Student: Which surface of the target does the binder cover? The target is a bacterial HPr family phosphocarrier protein, and the binder is a nanobody, numbered sequentially along its chain.

Target: MKAKGQFTIKNELGLHFRAAAMVVRTLADFRAKVSISNGSTVADARSVLDLMTLAAAPGTKVTVEAEGDDAREAVEALGALIDRNFAE

Starting binder: QVQLVESGGALVQPGGSLRLSCAASGFTSPPKLLRWYRQAPGKEREWVAGMAVRNSFPSYEDSVKGRFTISRDDARNTVYLQMNSLKPEDTAVYYCNVRTDDDYWGQGTQVTVSS

In silico complex, binder last:
Amino acid sequence: MKAKGQFTIKNELGLHFRAAAMVVRTLADFRAKVSISNGSTVADARSVLDLMTLAAAPGTKVTVEAEGDDAREAVEALGALIDRNFAE
Amino acid sequence: QVQLVESGGALVQPGGSLRLSCAASGFTSPPKLLRWYRQAPGKEREWVAGMAVRNSFPSYEDSVKGRFTISRDDARNTVYLQMNSLKPEDTAVYYCNVRTDDDYWGQGTQVTVSS
């Protein structure tokens, strides 16, 4: 199964170290292979260092793509995390 | 021993509503995902709705969005699927799935939407 969603980074610090760590922690509950893209760079969503290469500032639109039997749930969970500003 | 028991499947007319229940017991590892699947005659089993336990955020297959609601009652260890505005296309056996470190499945409950 493949799933995809687009979300906007809104938190003040963007996709910084703590936000990236929360992405990785959220994905611990899922098996899907997940990537996040800013349009020009694609990051492995299970790697904090990869995620930080996106340099996603507030206002950045990112695309979350997932593949696996829980791909839709993974995309929705990351969408919810992003929409609540990484619990900031 | 893990047990998942679905109930609530019935024959209903188009436009009707049903609530499916999935009673869960015997888990030694905490659930991570709560899901409903369905299998129509001659078709593969397909995902209908899911909820990540950590944040209780629901997700739905496009054709049921706005009509179906997944929920849970932790006190009863039960997962629900509220199905409104039912269509003949919703006719299927509905299966509960719970993921821990493993996947567990119920036996299914038949939903038939016909005039």

Tutor: It covers parts of two helices and the adjoining loops, where the target's acidic D29, D69, D70, E73 and E76 lie near nonpolar F30 and A80. The binder's R54, R35 and R99 form salt bridges with D29, E73 and the D69/D70 pair respectively, and its L33 rests against F30. All structures and effects here come from a prediction model, and real binding may differ.

Student: The first step combines A52Y, S56D and D101R in the binder. How do they affect the favourability of binding?

Tutor: It is predicted to rise greatly, and this becomes the running best. In CDR2, A52 only grazes the target's F30, whereas Y52 lies against T26, D29, F30 and A77 and hydrogen-bonds to D29. Position 56 makes no lasting contact either way, and 101 keeps its backbone hydrogen bond to the target's R31. Elsewhere, the binder's K32 replaces R54 as D29's salt-bridge partner, and its Y60 and D62 engage R72. Tyrosine is the likeliest contributor, but this step cannot separate the three mutations.

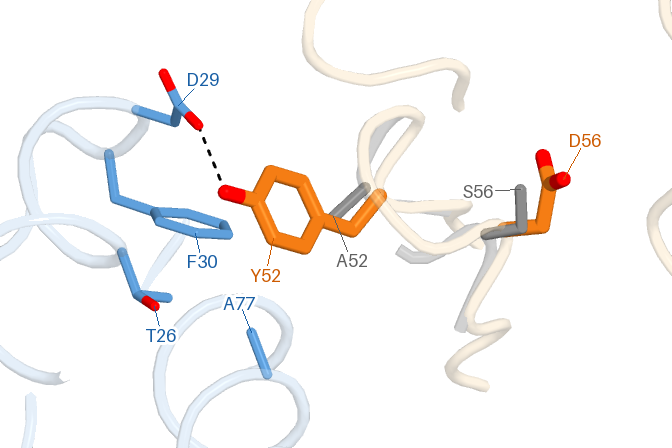
A52Y and S56D with the target's T26, D29, F30 and A77; old side chains are gray, new ones orange and target residues blue. These views use one predicted model apiece and draw its polar contacts as dashes; only those that persist from model to model count as bonds in the text.

Student: Is the Y52L variant worse at binding than the running best?

Tutor: Yes, it is predicted to be worse. Leucine still touches the target's D29 and F30, but loses T26, A77 and the hydrogen bond. It seems too short to span the patch.

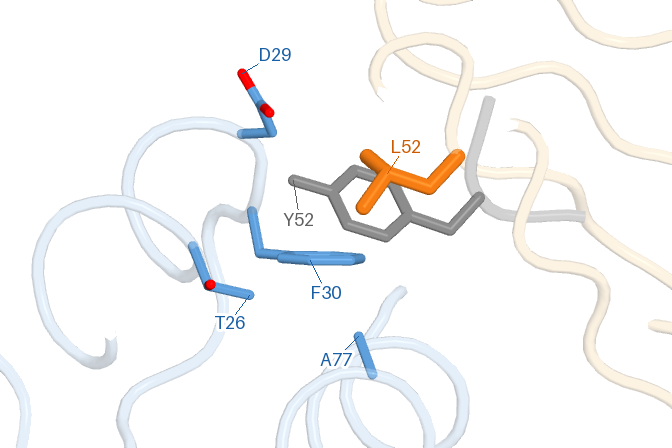
Y52L with the target's T26, D29, F30 and A77.

Student: Should L33V, F57W and D102S together be considered a downgrade?

Tutor: Yes, a large predicted downgrade, and the binder can no longer be placed reliably. In the running best, L33 meets the target's F30, F57 covers E76 and A80, and D102 skims R31. Valine might fall short or tryptophan might crowd, but neither can be singled out.

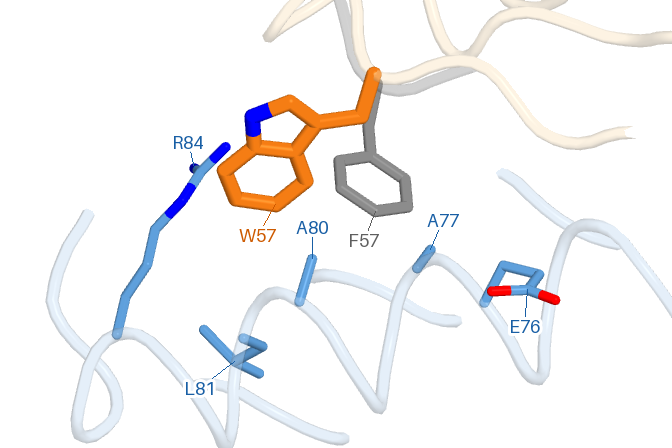
F57W, laid onto the earlier design's pose, with the target's E76, A77, A80, L81 and R84.

Student: Are L33Q, G50S and S59R an upgrade or a downgrade?

Tutor: A steep downgrade in the model, with the binding position left uncertain. They put a polar group at the F30 contact and add bulk near the target's E73 and E76. Any of these could be responsible.

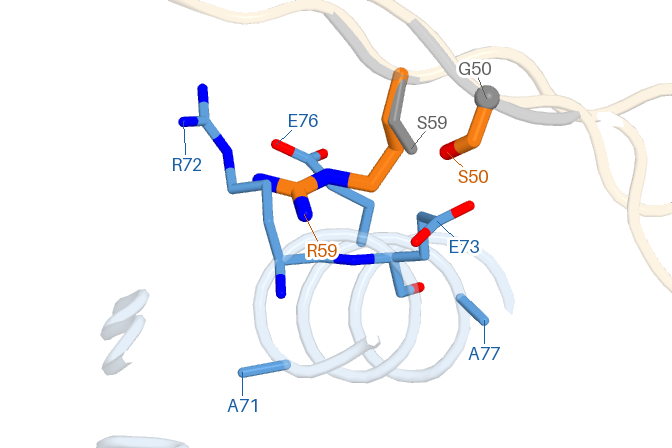
S59R and G50S with the target's A71, R72, E73, E76 and A77.

Student: True or false: Y52S would boost affinity.

Tutor: False; predicted affinity goes down. Serine only brushes the target's F30 and makes no hydrogen bond to D29. A hydroxyl apparently does little without the ring to carry it into place.

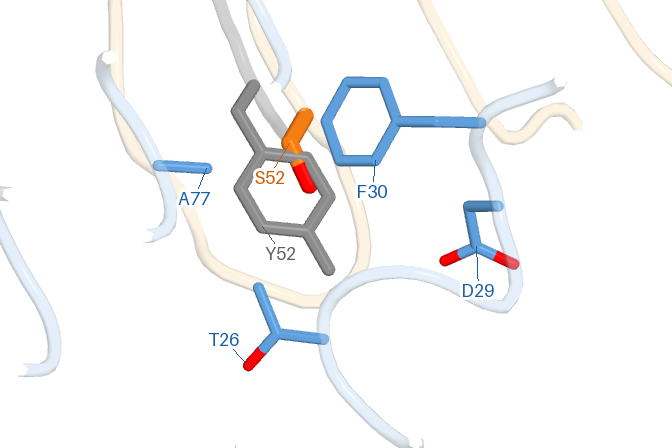
Y52S with the target's T26, D29, F30 and A77.

Student: What does L33F do to the favourability of binding?

Tutor: It falls sharply in the prediction, and no dependable binding arrangement emerges. Leucine in CDR1 sits against the target's F30, and a rigid ring presumably does not fit that space.

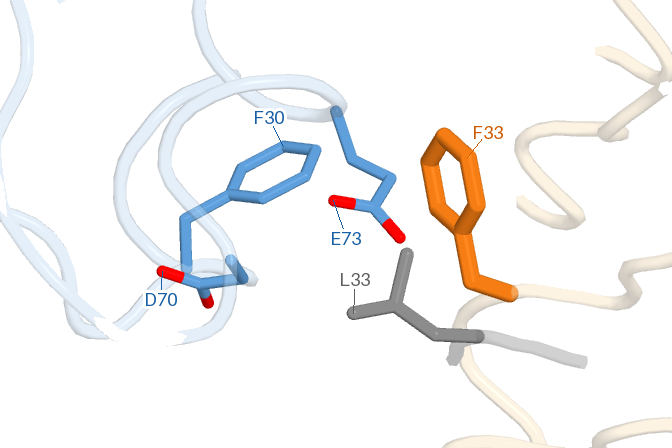
L33F with the target's F30, D70 and E73.

Student: Does R101T bind worse than the running best?

Tutor: No, it is predicted to be equivalent. This CDR3 position holds the target's R31 through its backbone, which threonine does too. A new salt bridge from the binder's R54 to E88 brings no clear gain, so R101 stays.

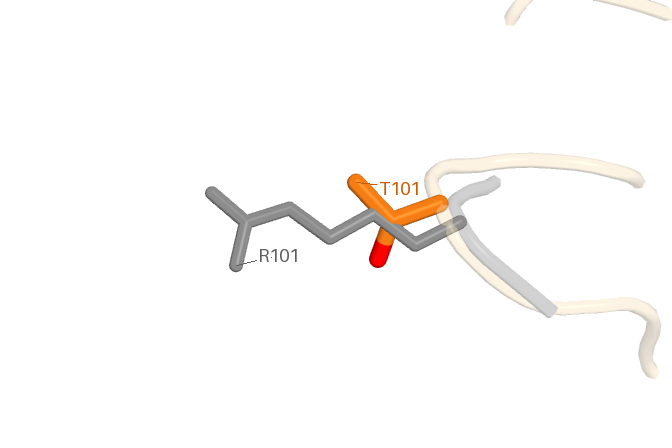
R101T, with no target residue close enough to draw.

Student: Would R35K, S59G and R99K count as a downgrade?

Tutor: Yes, a severe one in the model, which cannot settle on a complex. The binder's R35 pairs with the target's E73, R99 with D69 and D70, and S59 touches E76. Lysine keeps the charge but lacks arginine's broad hydrogen-bonding head. That may matter, though the glycine could also be at fault.

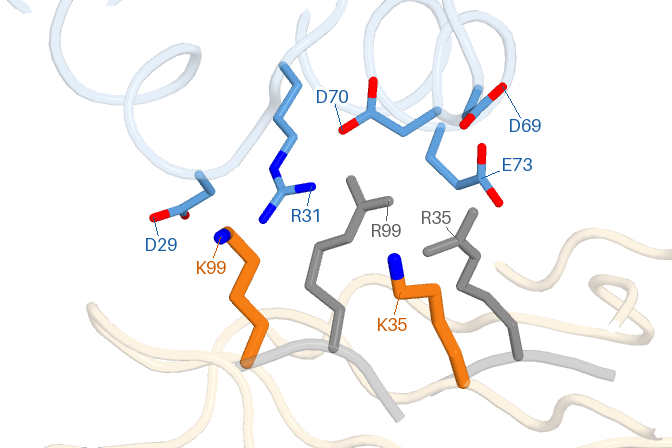
R99K and R35K with the target's D29, R31, D69, D70 and E73.

Student: Is F57H an upgrade or a downgrade?

Tutor: A predicted upgrade, and the new running best. Histidine keeps phenylalanine's contacts with the target's E76 and A80 and adds a hydrogen bond to E76. A polar ring plausibly suits this half-charged spot better.

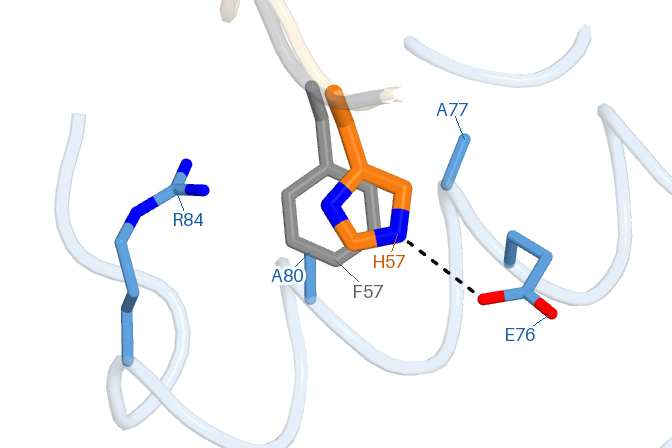
F57H with the target's E76, A77, A80 and R84.

Student: True or false: Y52R would raise affinity.

Tutor: False; computed affinity drops a long way. Arginine keeps T26 and forms a salt bridge with the target's D29, but gives up F30 and A77 and nears the like-charged R84. The binder's K32 also loses D29. The new charge pair seems a poor trade for the ring.

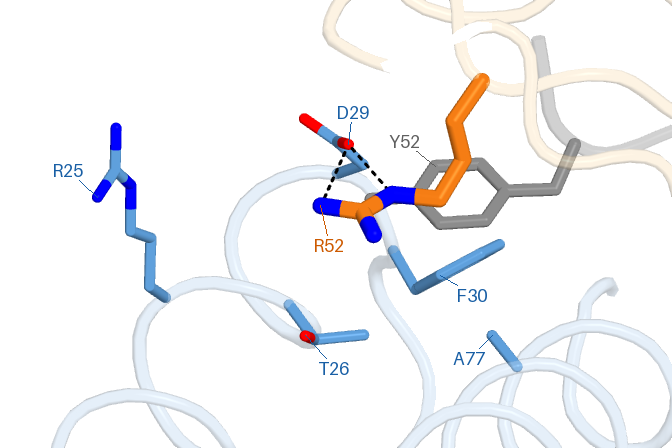
Y52R with the target's R25, T26, D29, F30 and A77.

Student: How does L33I affect the favourability of binding?

Tutor: It is expected to go down. Isoleucine keeps the target's F30 and also touches D70 and E73, but the binder's R35 loses its packing with E73 and its hydrogen bond to the D69 backbone. Branching near the backbone may disturb that neighbour. As with phenylalanine, being hydrophobic is not enough here.

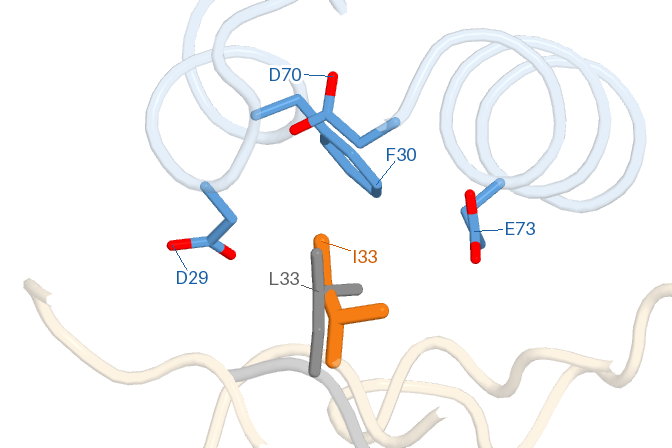
L33I with the target's D29, F30, D70 and E73.

Student: Is D102Y a worse binder than the running best?

Tutor: No, the two are modelled as about equal. Either side chain only skims the target's R31, so D102 stays.

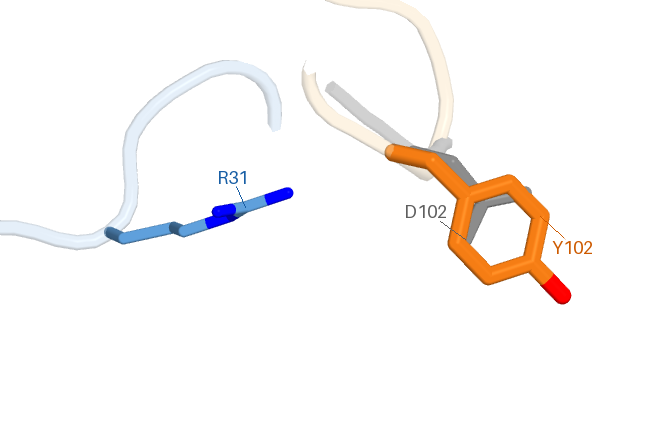
D102Y with the target's R31.

Student: Should R101Y be seen as a downgrade?

Tutor: No, the prediction is essentially a lateral move. The backbone hydrogen bond to the target's R31 survives again, suggesting that this side chain matters little. R101 remains.

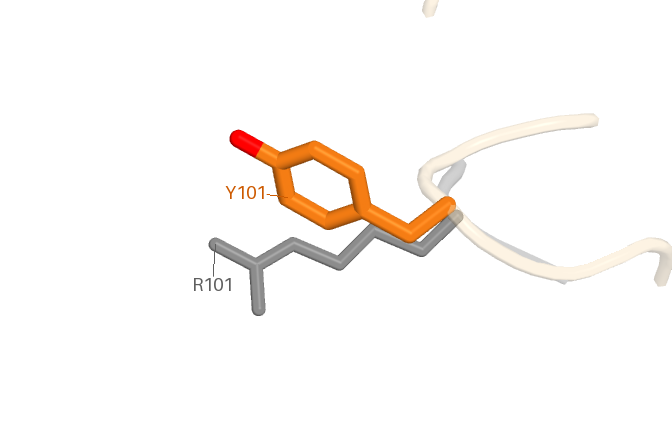
R101Y, with no target residue near enough to show.

Student: And Y52F, upgrade or downgrade?

Tutor: A predicted downgrade. Phenylalanine preserves the packing with the target's T26, D29, F30 and A77, but cannot hydrogen-bond to D29, and the binder's R35 loses its bond to the D69 backbone. Taken with serine, this suggests that ring and hydroxyl are both needed.

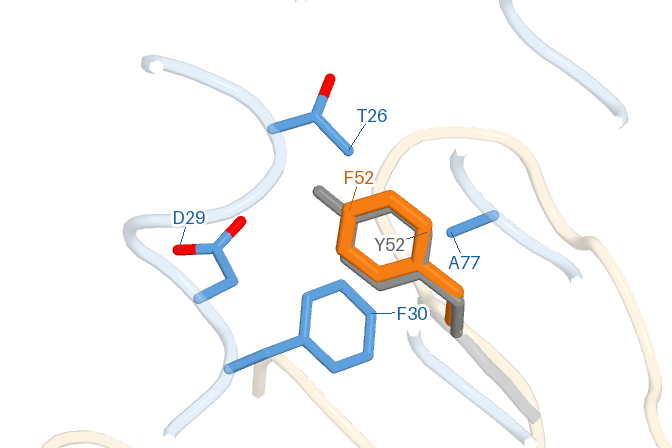
Y52F with the target's T26, D29, F30 and A77.

Student: True or false: K32R would improve affinity.

Tutor: False; modelled affinity stays level. Both residues lie against the target's D29 and form a salt bridge with it, so either positive group seems to serve. K32 is kept.

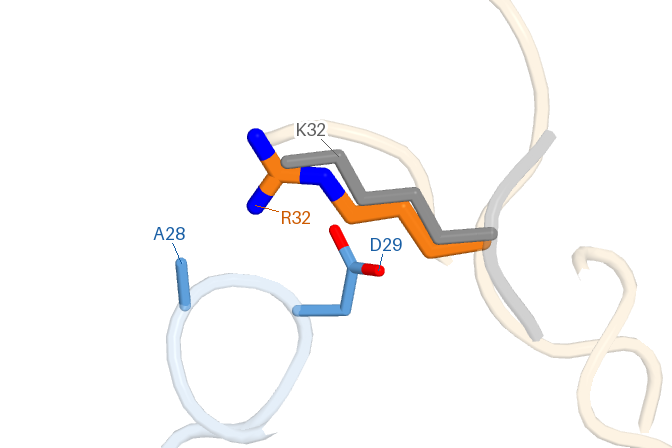
K32R with the target's A28 and D29.

Student: What happens to the favourability of binding with N55W?

Tutor: It goes up in the prediction, giving a new running best. Asparagine in CDR2 hardly reaches the target's A80 and R84, while tryptophan spreads over T26, A80, L81 and R84. Covering that largely nonpolar surface probably outweighs the lost contact between the binder's S59 and E73.

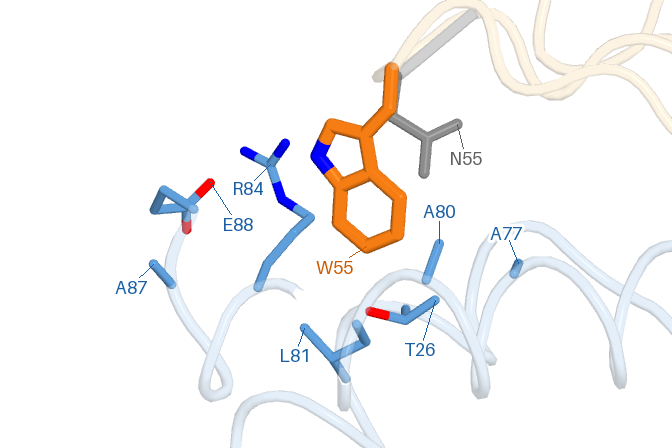
N55W with the target's T26, A77, A80, L81, R84, A87 and E88.

Student: Is a variant with Y52I, R99Q and R101M worse than the running best?

Tutor: Yes, it is predicted to be far worse, with no trustworthy placement on the target. It removes both the tyrosine and the charge that pairs with the target's D69 and D70. Position 101 has been tolerant, so the other two mutations are likelier causes, though their shares are unknown.

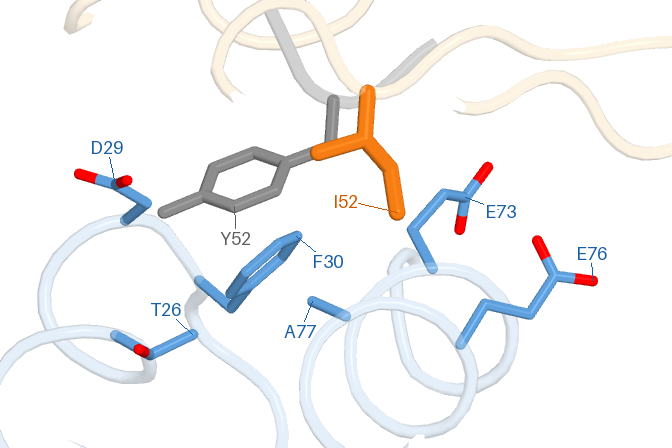
Y52I with the target's T26, D29, F30, E73, E76 and A77.

Student: Which design is best overall?

Tutor: The one carrying A52Y, S56D, D101R, F57H and N55W. It has a confidently modelled interface and is predicted to bind far better than the start.

Final binder: QVQLVESGGALVQPGGSLRLSCAASGFTSPPKLLRWYRQAPGKEREWVAGMYVRWDHPSYEDSVKGRFTISRDDARNTVYLQMNSLKPEDTAVYYCNVRTRDDYWGQGTQVTVSS

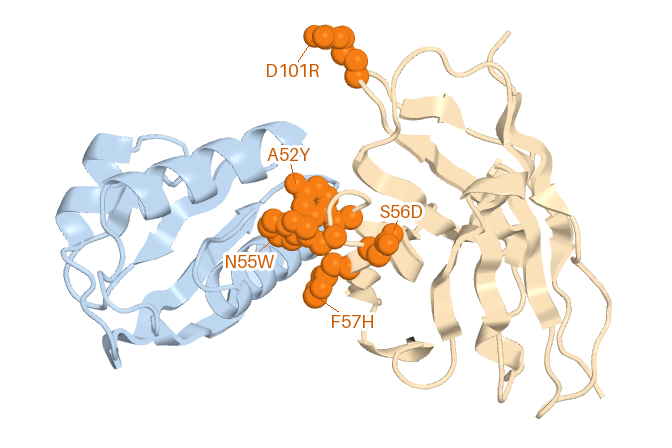
The final complex, with the target pale blue, the binder pale orange and side chains that differ from the start as orange spheres.

Student: So what does this target want from a binder?

Tutor: The predictions favor rings in CDR2, each matched to its patch. Tyrosine at 52 covers the target's T26, F30 and A77 while bonding to D29, and tryptophan at 55 covers A80, L81 and R84. Histidine suits 57 beside E76, although its hydrogen bond is not evident in the final model. Leucine is favored at 33 against F30.

Around these, the favored design meets the target's acids with lysine or arginine at 32 and arginines at 35 and 99, though those two are never tested alone. The binder's framework W47, Y60 and D62 hold the R72/E73 region, and its D103 pairs with R31. Positions 101 and 102 look permissive. The predictions argue against reshaping L33, dropping the ring or hydroxyl at 52, or putting a positive charge there just because D29 is close.